The target, a GIY-YIG nuclease family protein from Neobacillus: MSNSFGNIDNIPSRDLPKKPGVYLLHDKKTGWIYVGGTKNIRSRISVHRSLLHRKKHTNNQLQKAYDKGELFVYVLVVLPSTETKTRIEEIEGYFIKAIPTLFAIDSINLRCND

The starting antibody Fv: VH: EVQLQQSGPELVKPGASVKMSCKASGYTFYDEDVHWVKQKPGQGLEWIGYIDPTDNETKYNEKFKGKATLTSDKSSSTAYMELSSLTSEDSAVYYCARLELETYWGQGTLVTVSA VL: DIVMTQSPATLSVTPGDRVSLSCRASQSPIIIVHWYRQKSHESPRLLIKYNVNPHSGIPSRFSGSGSGSDFTLSINSVEPEDVGVYYCQNYDSDSSTFGSGTKLEIK

In silico complex, binder last:
């Protein structure tokens, strides 16, 4: 799967694009999903990993998912470097609406960002 | 307004090559990849590949490797596709398109391969 | 390498009918689907993007849905202008694959 990067703890930083985009963190154990948009996917995932490892993440559900299980990283779309924050947020919104269609609903409980 | 203007129809003989163009306007040419799509008469759409106009990096559907060659010219905001060793299976309408954020399609270039 | 399978190949309906067009991906999860309509002698027109999101200016009778690898375009009440061929497209930043199409006809 070309958009799957595996467990957040195991991804070499160089494998992630230094470009804007929308990404997804998936706790396969509970089915919980976090969708985020960013101007730099590599940097954002690095920050998530650092905060989660140090138990300093401000998103309690994301920290709990990380502590109890495994978070898997997916890059949903890579955008041009010129993309604006407003446009990234708009595309993030399209993916948030699409969350129920991204996985087989019968087999997992899907949850959105807070 | 974004436009993708394609070159006119081509009537060519088997074994020959043809090169068609796709001129972009209404946006910064190298901000978006240019995709190419084949459609045979009465049939569906088939993705050929894309070109990144910034550095001419290309990605091809394996089916079209060796058949299609994609290039671009930043100074004229034009993408090109060349089809080689033409056969009757290459007779189709060929579209250029932006498919990533906002979708825009050219009007298509009809290629007819006839002896 | 993702194959998009559309069904039915042809659908003949009466204006006002509710119709559903099916598109199945050969893989899951995380399949991004765009839906297009192509009228005779025209370029395809985007209808639904990112699985469920209507494109700007598309009538509300069009909607998208899905569940992992199975995707549906619904037309709540078909109008004569809806005649054409409908394509689903798997989109990803590195590649694209189109389904075989569903032809919609009015009886």

The site combined a helical stretch from Arg87 to Leu102, a strand from Tyr74 to Val78, nearby loops and the N-terminus. Binder residues carry H: or L: for the heavy or light chain and are numbered sequentially along each; unprefixed residues are the target's. All structures and outcomes were computed, and none was measured. Each mutant was compared with the template, the best design up to that point.

The first mutant combined H:D52N, L:P29V and L:V52T. H:Asp52 had no steady contact, L:Pro29 lay against Phe103, and L:Val52 against Lys97 and Ala98. The flag here was a large predicted affinity loss. No reliable pose emerged; losing proline's rigidity or putting a hydroxyl beside Ala98 may have contributed.

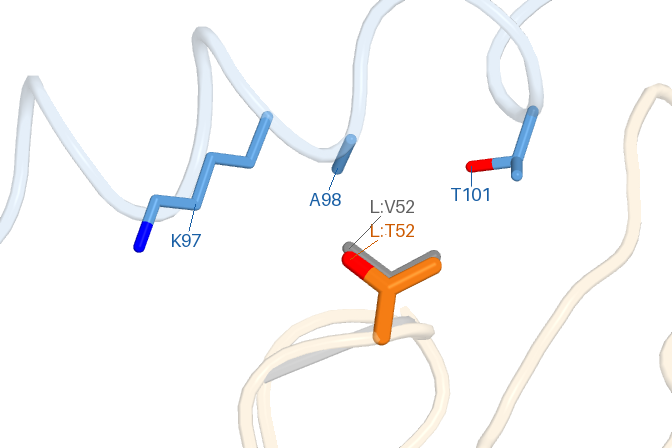
L:V52T overlaid on the template's pose near Lys97, Ala98 and Thr101, with the old side chain gray, the new one orange and target residues blue. Here and below, any dashes link polar atoms that lie close in one sampled model; some don't hold up in repeat predictions, and the text doesn't count them.

L:K49Y, L:N51H and L:N53Y came next. L:Lys49 and L:Asn53 rested on Tyr94, the latter also hydrogen-bonding to its backbone, while L:Asn51 touched Ala98 and bonded to Thr101. Checked in silico, this looked like a major downgrade. The complex could not be placed with confidence, perhaps because the rings crowded the helix and displaced the amide hydrogen bonds.

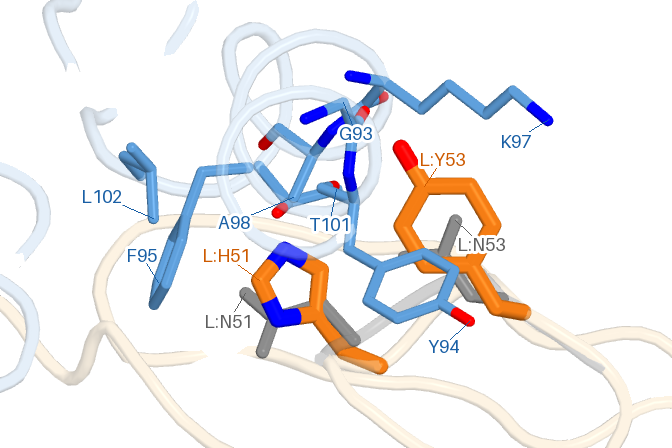
L:N53Y and L:N51H overlaid on the template's pose near Tyr94, Ala98 and Thr101.

Another mutant carried L:I30W, L:Y91T and L:S93H. L:Ile30 contacted Tyr74, Leu76 and Phe103, with backbone hydrogen bonds to Asn3 and Leu102. L:Tyr91 grazed Val77, and L:Ser93 bonded to the Val78 backbone. The predicted binding outcome was a loss. L:Trp30 reached Leu24 and His26 but gave up Leu76 and Asn3, L:Thr91 made no steady contact, and L:His93 met Ser2, Asn3, Phe5, Val75 and Val78. The backbone bond from L:Gly68 to Thr101 disappeared, suggesting that the indole's bulk disturbed the light chain's fit.

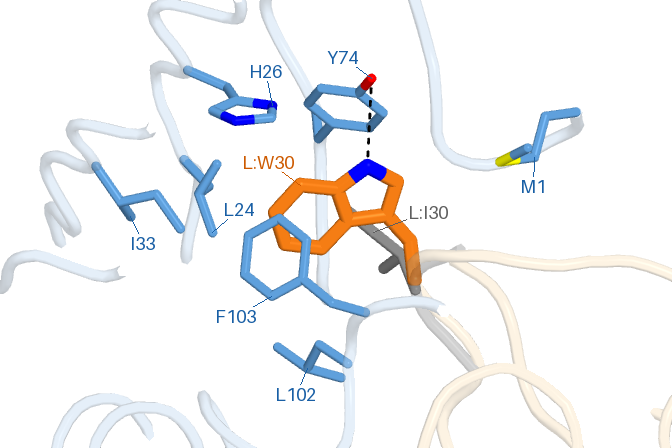
L:I30W among Leu24, His26, Tyr74, Leu102 and Phe103.

H:L101F, L:I31R and L:N53W replaced a leucine resting on Leu79, an isoleucine brushing Leu102, and the asparagine bonded to the Tyr94 backbone. My read of the prediction was a steep drop in affinity. No dependable pose remained, and any of these larger side chains could have obstructed the fit.

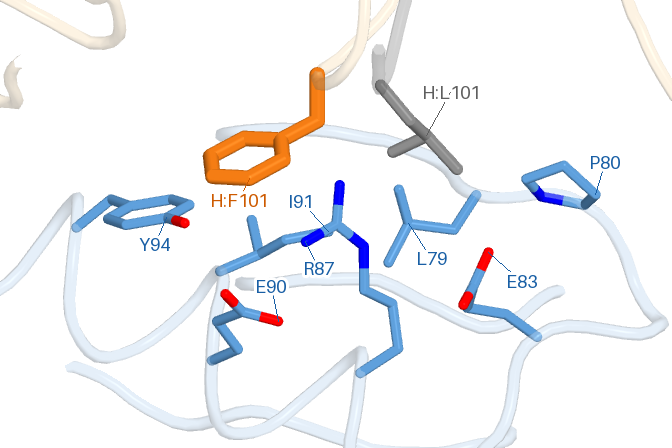
H:L101F overlaid on the template's pose near Leu79, Glu83, Arg87 and Ile91.

H:L101K, L:Y91H and L:S93Y altered the residues that met Leu79, Val77 and the Val78 backbone, respectively. The computed consequence for complex formation was a gain, and this mutant became the template. H:Lys101 lay along Glu83 and Arg87, forming a salt bridge with the former and a backbone hydrogen bond to the latter. L:Tyr93 covered Ser2, Asn3, Phe5 and Val78, while L:His91 had no steady partner. Charge pairing and wider packing were both plausible causes, though neither was isolated.

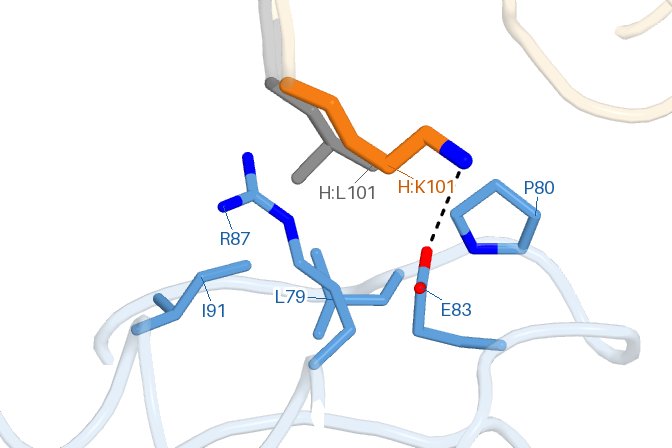
H:L101K beside Leu79, Glu83 and Arg87.

H:D31S and L:N51L changed an aspartate hydrogen-bonded to Thr82 and the asparagine that met Ala98 and Thr101. Here the replacements sharply lowered predicted binding, leaving no trustworthy pose. Leucine's side chain could not have kept the bond to Thr101, a possible reason.

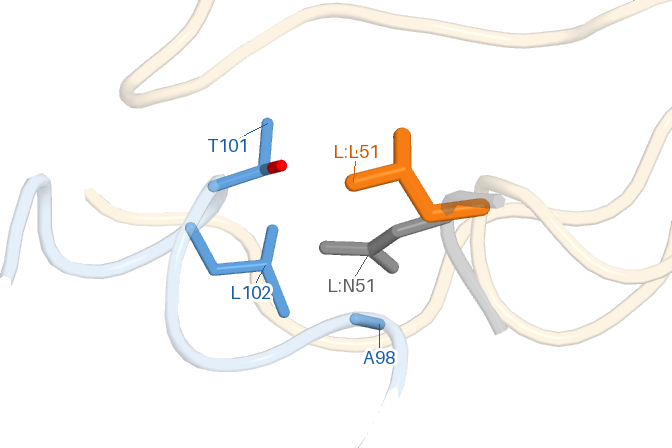
L:N51L beside Ala98, Thr101 and Leu102.

L:H91P and L:D94N replaced a histidine without steady contacts and an aspartate bonded to Ser2. These were flagged as a possible no-op for predicted affinity, and the template stayed. L:Pro91 found no partner, L:Asn94 skimmed Phe5, and the pose shifted. New heavy-chain contacts with Lys19 and Ser81 may have offset light-chain losses at Tyr94, Leu102 and Phe103.

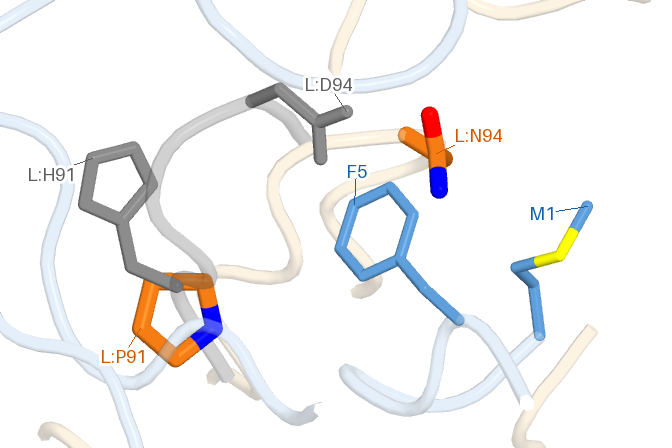
L:D94N and L:H91P with Met1 and Phe5, the old binder overlaid on the new pose.

In the mutant with L:Q27N and L:S95Y, the old glutamine had leaned on Met1 and the serine had brushed Ser2. In silico, the pair looked like a downgrade. Neither new residue held a contact. Backbone bonds appeared elsewhere, but L:Pro29 lost Phe103, and L:Ile30 lost Leu24 and its Leu102 bond. The shorter amide may have loosened this part of CDR-L1.

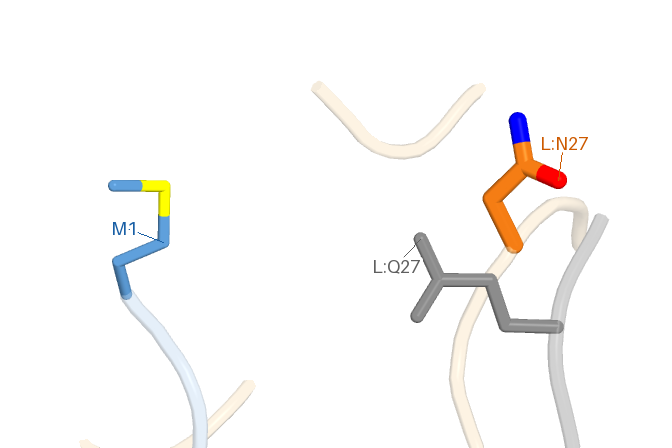
L:Q27N beside Met1.

L:I31L and L:Y50P replaced an isoleucine touching Met1 and a tyrosine nestled against Ile91, Tyr94 and Phe95. Against the template, the modelled binding outcome was a large loss. No convincing pose formed. Proline was the likelier cause, since it removed the aromatic ring and constrained the backbone.

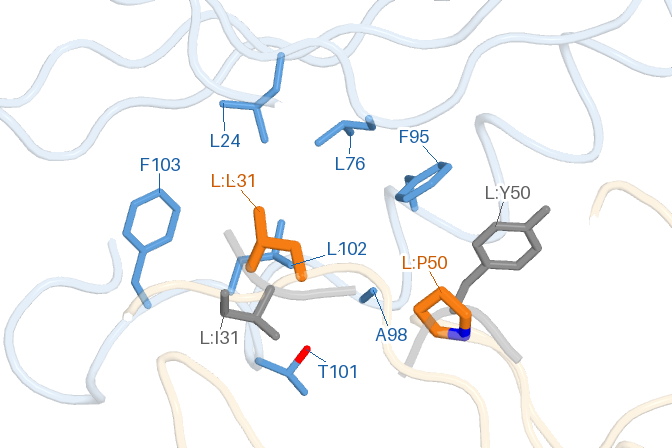
L:Y50P and L:I31L overlaid on the template's pose near Phe95, Ala98 and Leu102.

H:D31T and L:Y93I changed the aspartate bonded to Thr82 and the tyrosine covering Ser2, Asn3, Phe5 and Val78. I read the prediction as a gain in affinity, and both replacements passed into the new template. H:Thr31 only grazed Pro80 and Thr82, while L:Ile93 kept the tyrosine's partners and added Val75. A compact, branched side chain may have suited those valines better, although removing an acid near Glu83 could also have helped.

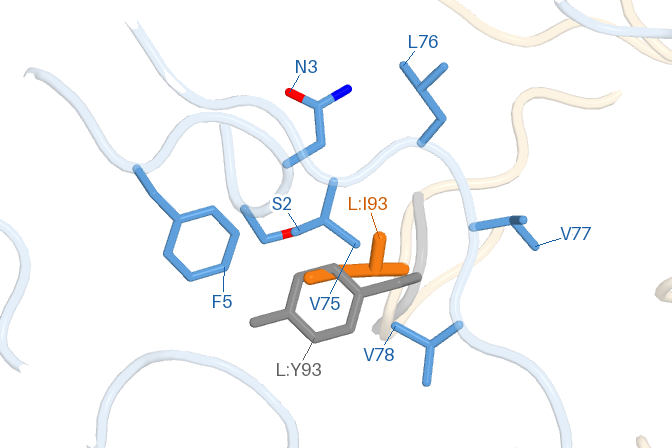
L:Y93I among Ser2, Asn3, Phe5, Val75 and Val78.

L:Q27W, L:K49N and L:D94Q followed. L:Gln27 touched Met1, L:Lys49 lay on Tyr94 and hydrogen-bonded to it, and L:Asp94 was now just within reach of Ser2. The computed effect on complex formation was a large loss. L:Trp27 and L:Asn49 held no contacts, and L:Gln94 only brushed Ser2 and Phe5. The H:Lys101 salt bridge and the L:Pro29 contact with Phe103 also vanished, so the damage apparently spread across both chains.

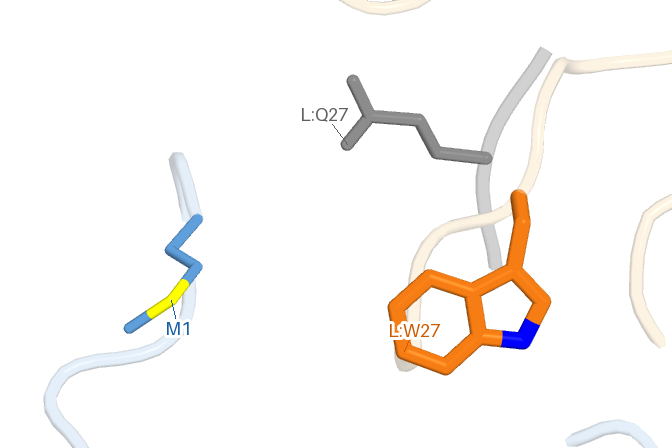
L:Q27W beside Met1.

L:Y50H and L:N53Y replaced the tyrosine on Ile91, Tyr94 and Phe95 and the asparagine now touching Lys97 as well as Tyr94. Here predicted binding fell steeply, with no credible pose. Histidine offered less nonpolar surface, and a ring at L:53 probably could not reproduce the bond to the Tyr94 backbone.

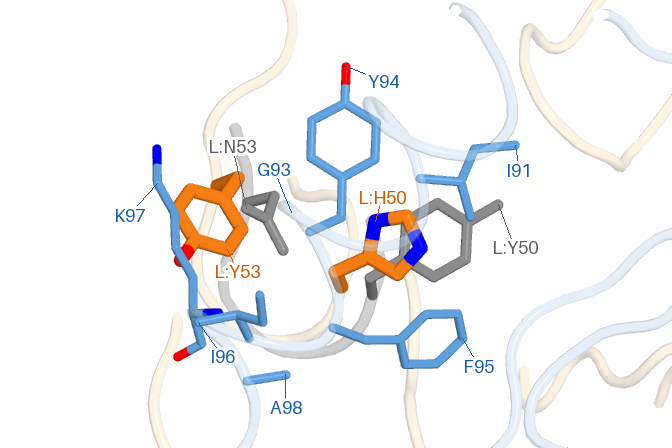
L:Y50H and L:N53Y overlaid on the template's pose near Ile91, Tyr94, Phe95 and Lys97.

H:T31I and L:Y50I changed the threonine grazing Pro80 and Thr82 and that same tyrosine. The pair was flagged for a large predicted affinity loss. H:Ile31 touched as lightly as before, and L:Ile50 kept Tyr94 and Phe95, but the pose shifted and both L:Ile50 and H:Lys101 were out of contact with Ile91. This suggested that L:50 needed tyrosine's reach and flat shape as well as hydrophobicity.

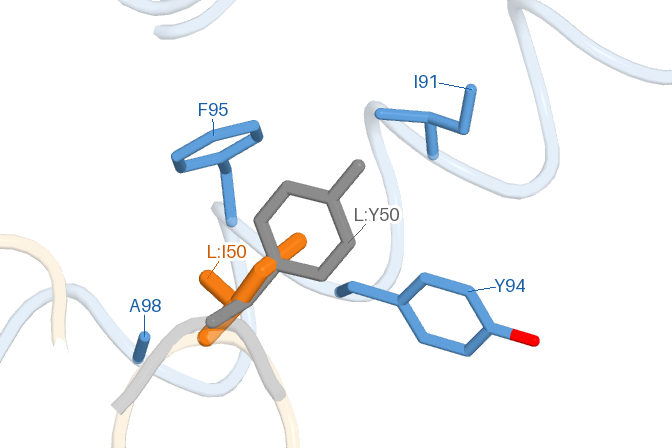
L:Y50I beside Ile91, Tyr94 and Phe95.

H:K101L and L:I30N replaced the lysine paired with Glu83, which also lay along Leu79, Arg87 and Ile91, and the isoleucine set among Asn3, Tyr74, Leu102 and Phe103. Checked in silico, this looked like a severe downgrade, without a reliable pose. Leucine could form no salt bridge, but the starting design had docked with it, so a polar amide in the hydrophobic patch was the stronger suspect.

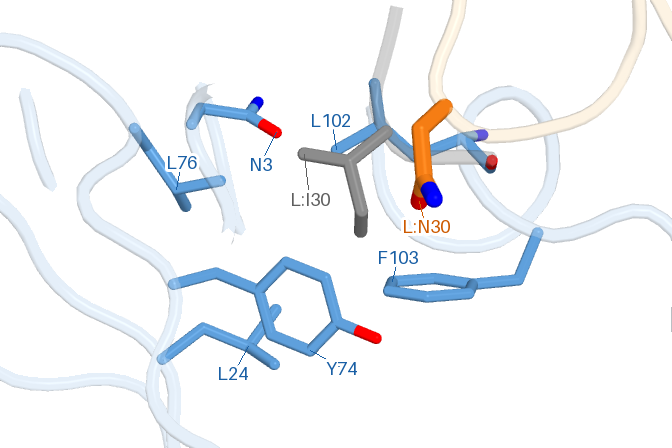
L:I30N among Asn3, Tyr74, Leu102 and Phe103.

L:I30D and L:I93L changed that isoleucine and the one spanning the N-terminus, Val75 and Val78. The predicted binding outcome was a large loss, and the pose was again unresolved. Burying a carboxylate beside Leu102 and Phe103 probably cost more than the conservative change at L:93.

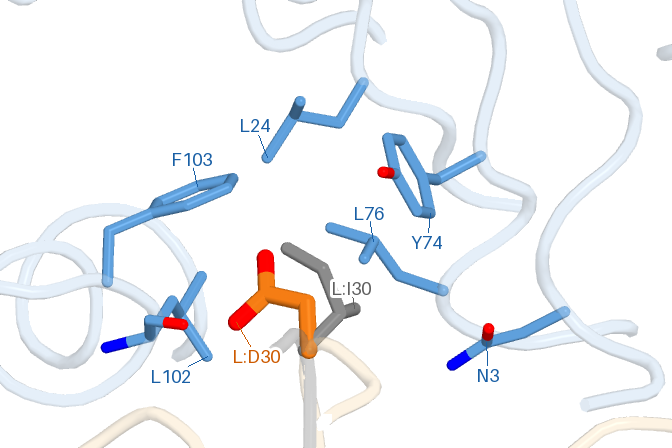
L:I30D overlaid on the template's pose near Tyr74, Leu102 and Phe103.

The best design was the template carrying H:D31T, H:L101K, L:Y91H and L:S93I, predicted to bind far better than the start and with a confidently modelled interface: VH: EVQLQQSGPELVKPGASVKMSCKASGYTFYTEDVHWVKQKPGQGLEWIGYIDPTDNETKYNEKFKGKATLTSDKSSSTAYMELSSLTSEDSAVYYCARLEKETYWGQGTLVTVSA VL: DIVMTQSPATLSVTPGDRVSLSCRASQSPIIIVHWYRQKSHESPRLLIKYNVNPHSGIPSRFSGSGSGSDFTLSINSVEPEDVGVYYCQNHDIDSSTFGSGTKLEIK

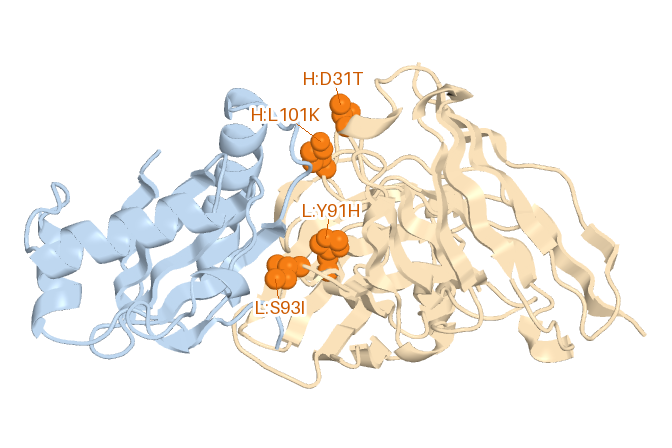
The final complex, with the target pale blue, the binder pale orange and side chains that differ from the start as orange spheres.

Replacements always came in groups, so the preferences at single positions remained inferences. The predictions favored a light chain anchored by isoleucine at L:30 against Tyr74, Leu102 and Phe103, and by tyrosine at L:50 against Ile91, Tyr94 and Phe95. Around these, they favored keeping the small hydrogen-bonding amides of L:Asn51 and L:Asn53, along with L:Gln27, L:Pro29, L:Lys49 and L:Val52. The gains came with lysine at H:101, long enough to lie along the helix and pair with Glu83, and with hydrophobic packing at L:93 against Phe5 and Val78, where the best design had isoleucine. H:31 did not appear to need its acid, and L:91 tolerated varied side chains. The predictions argued against polar, charged or oversized residues at L:30, removing the tyrosine at L:50, and rings or purely nonpolar side chains in place of the CDR-L2 asparagines.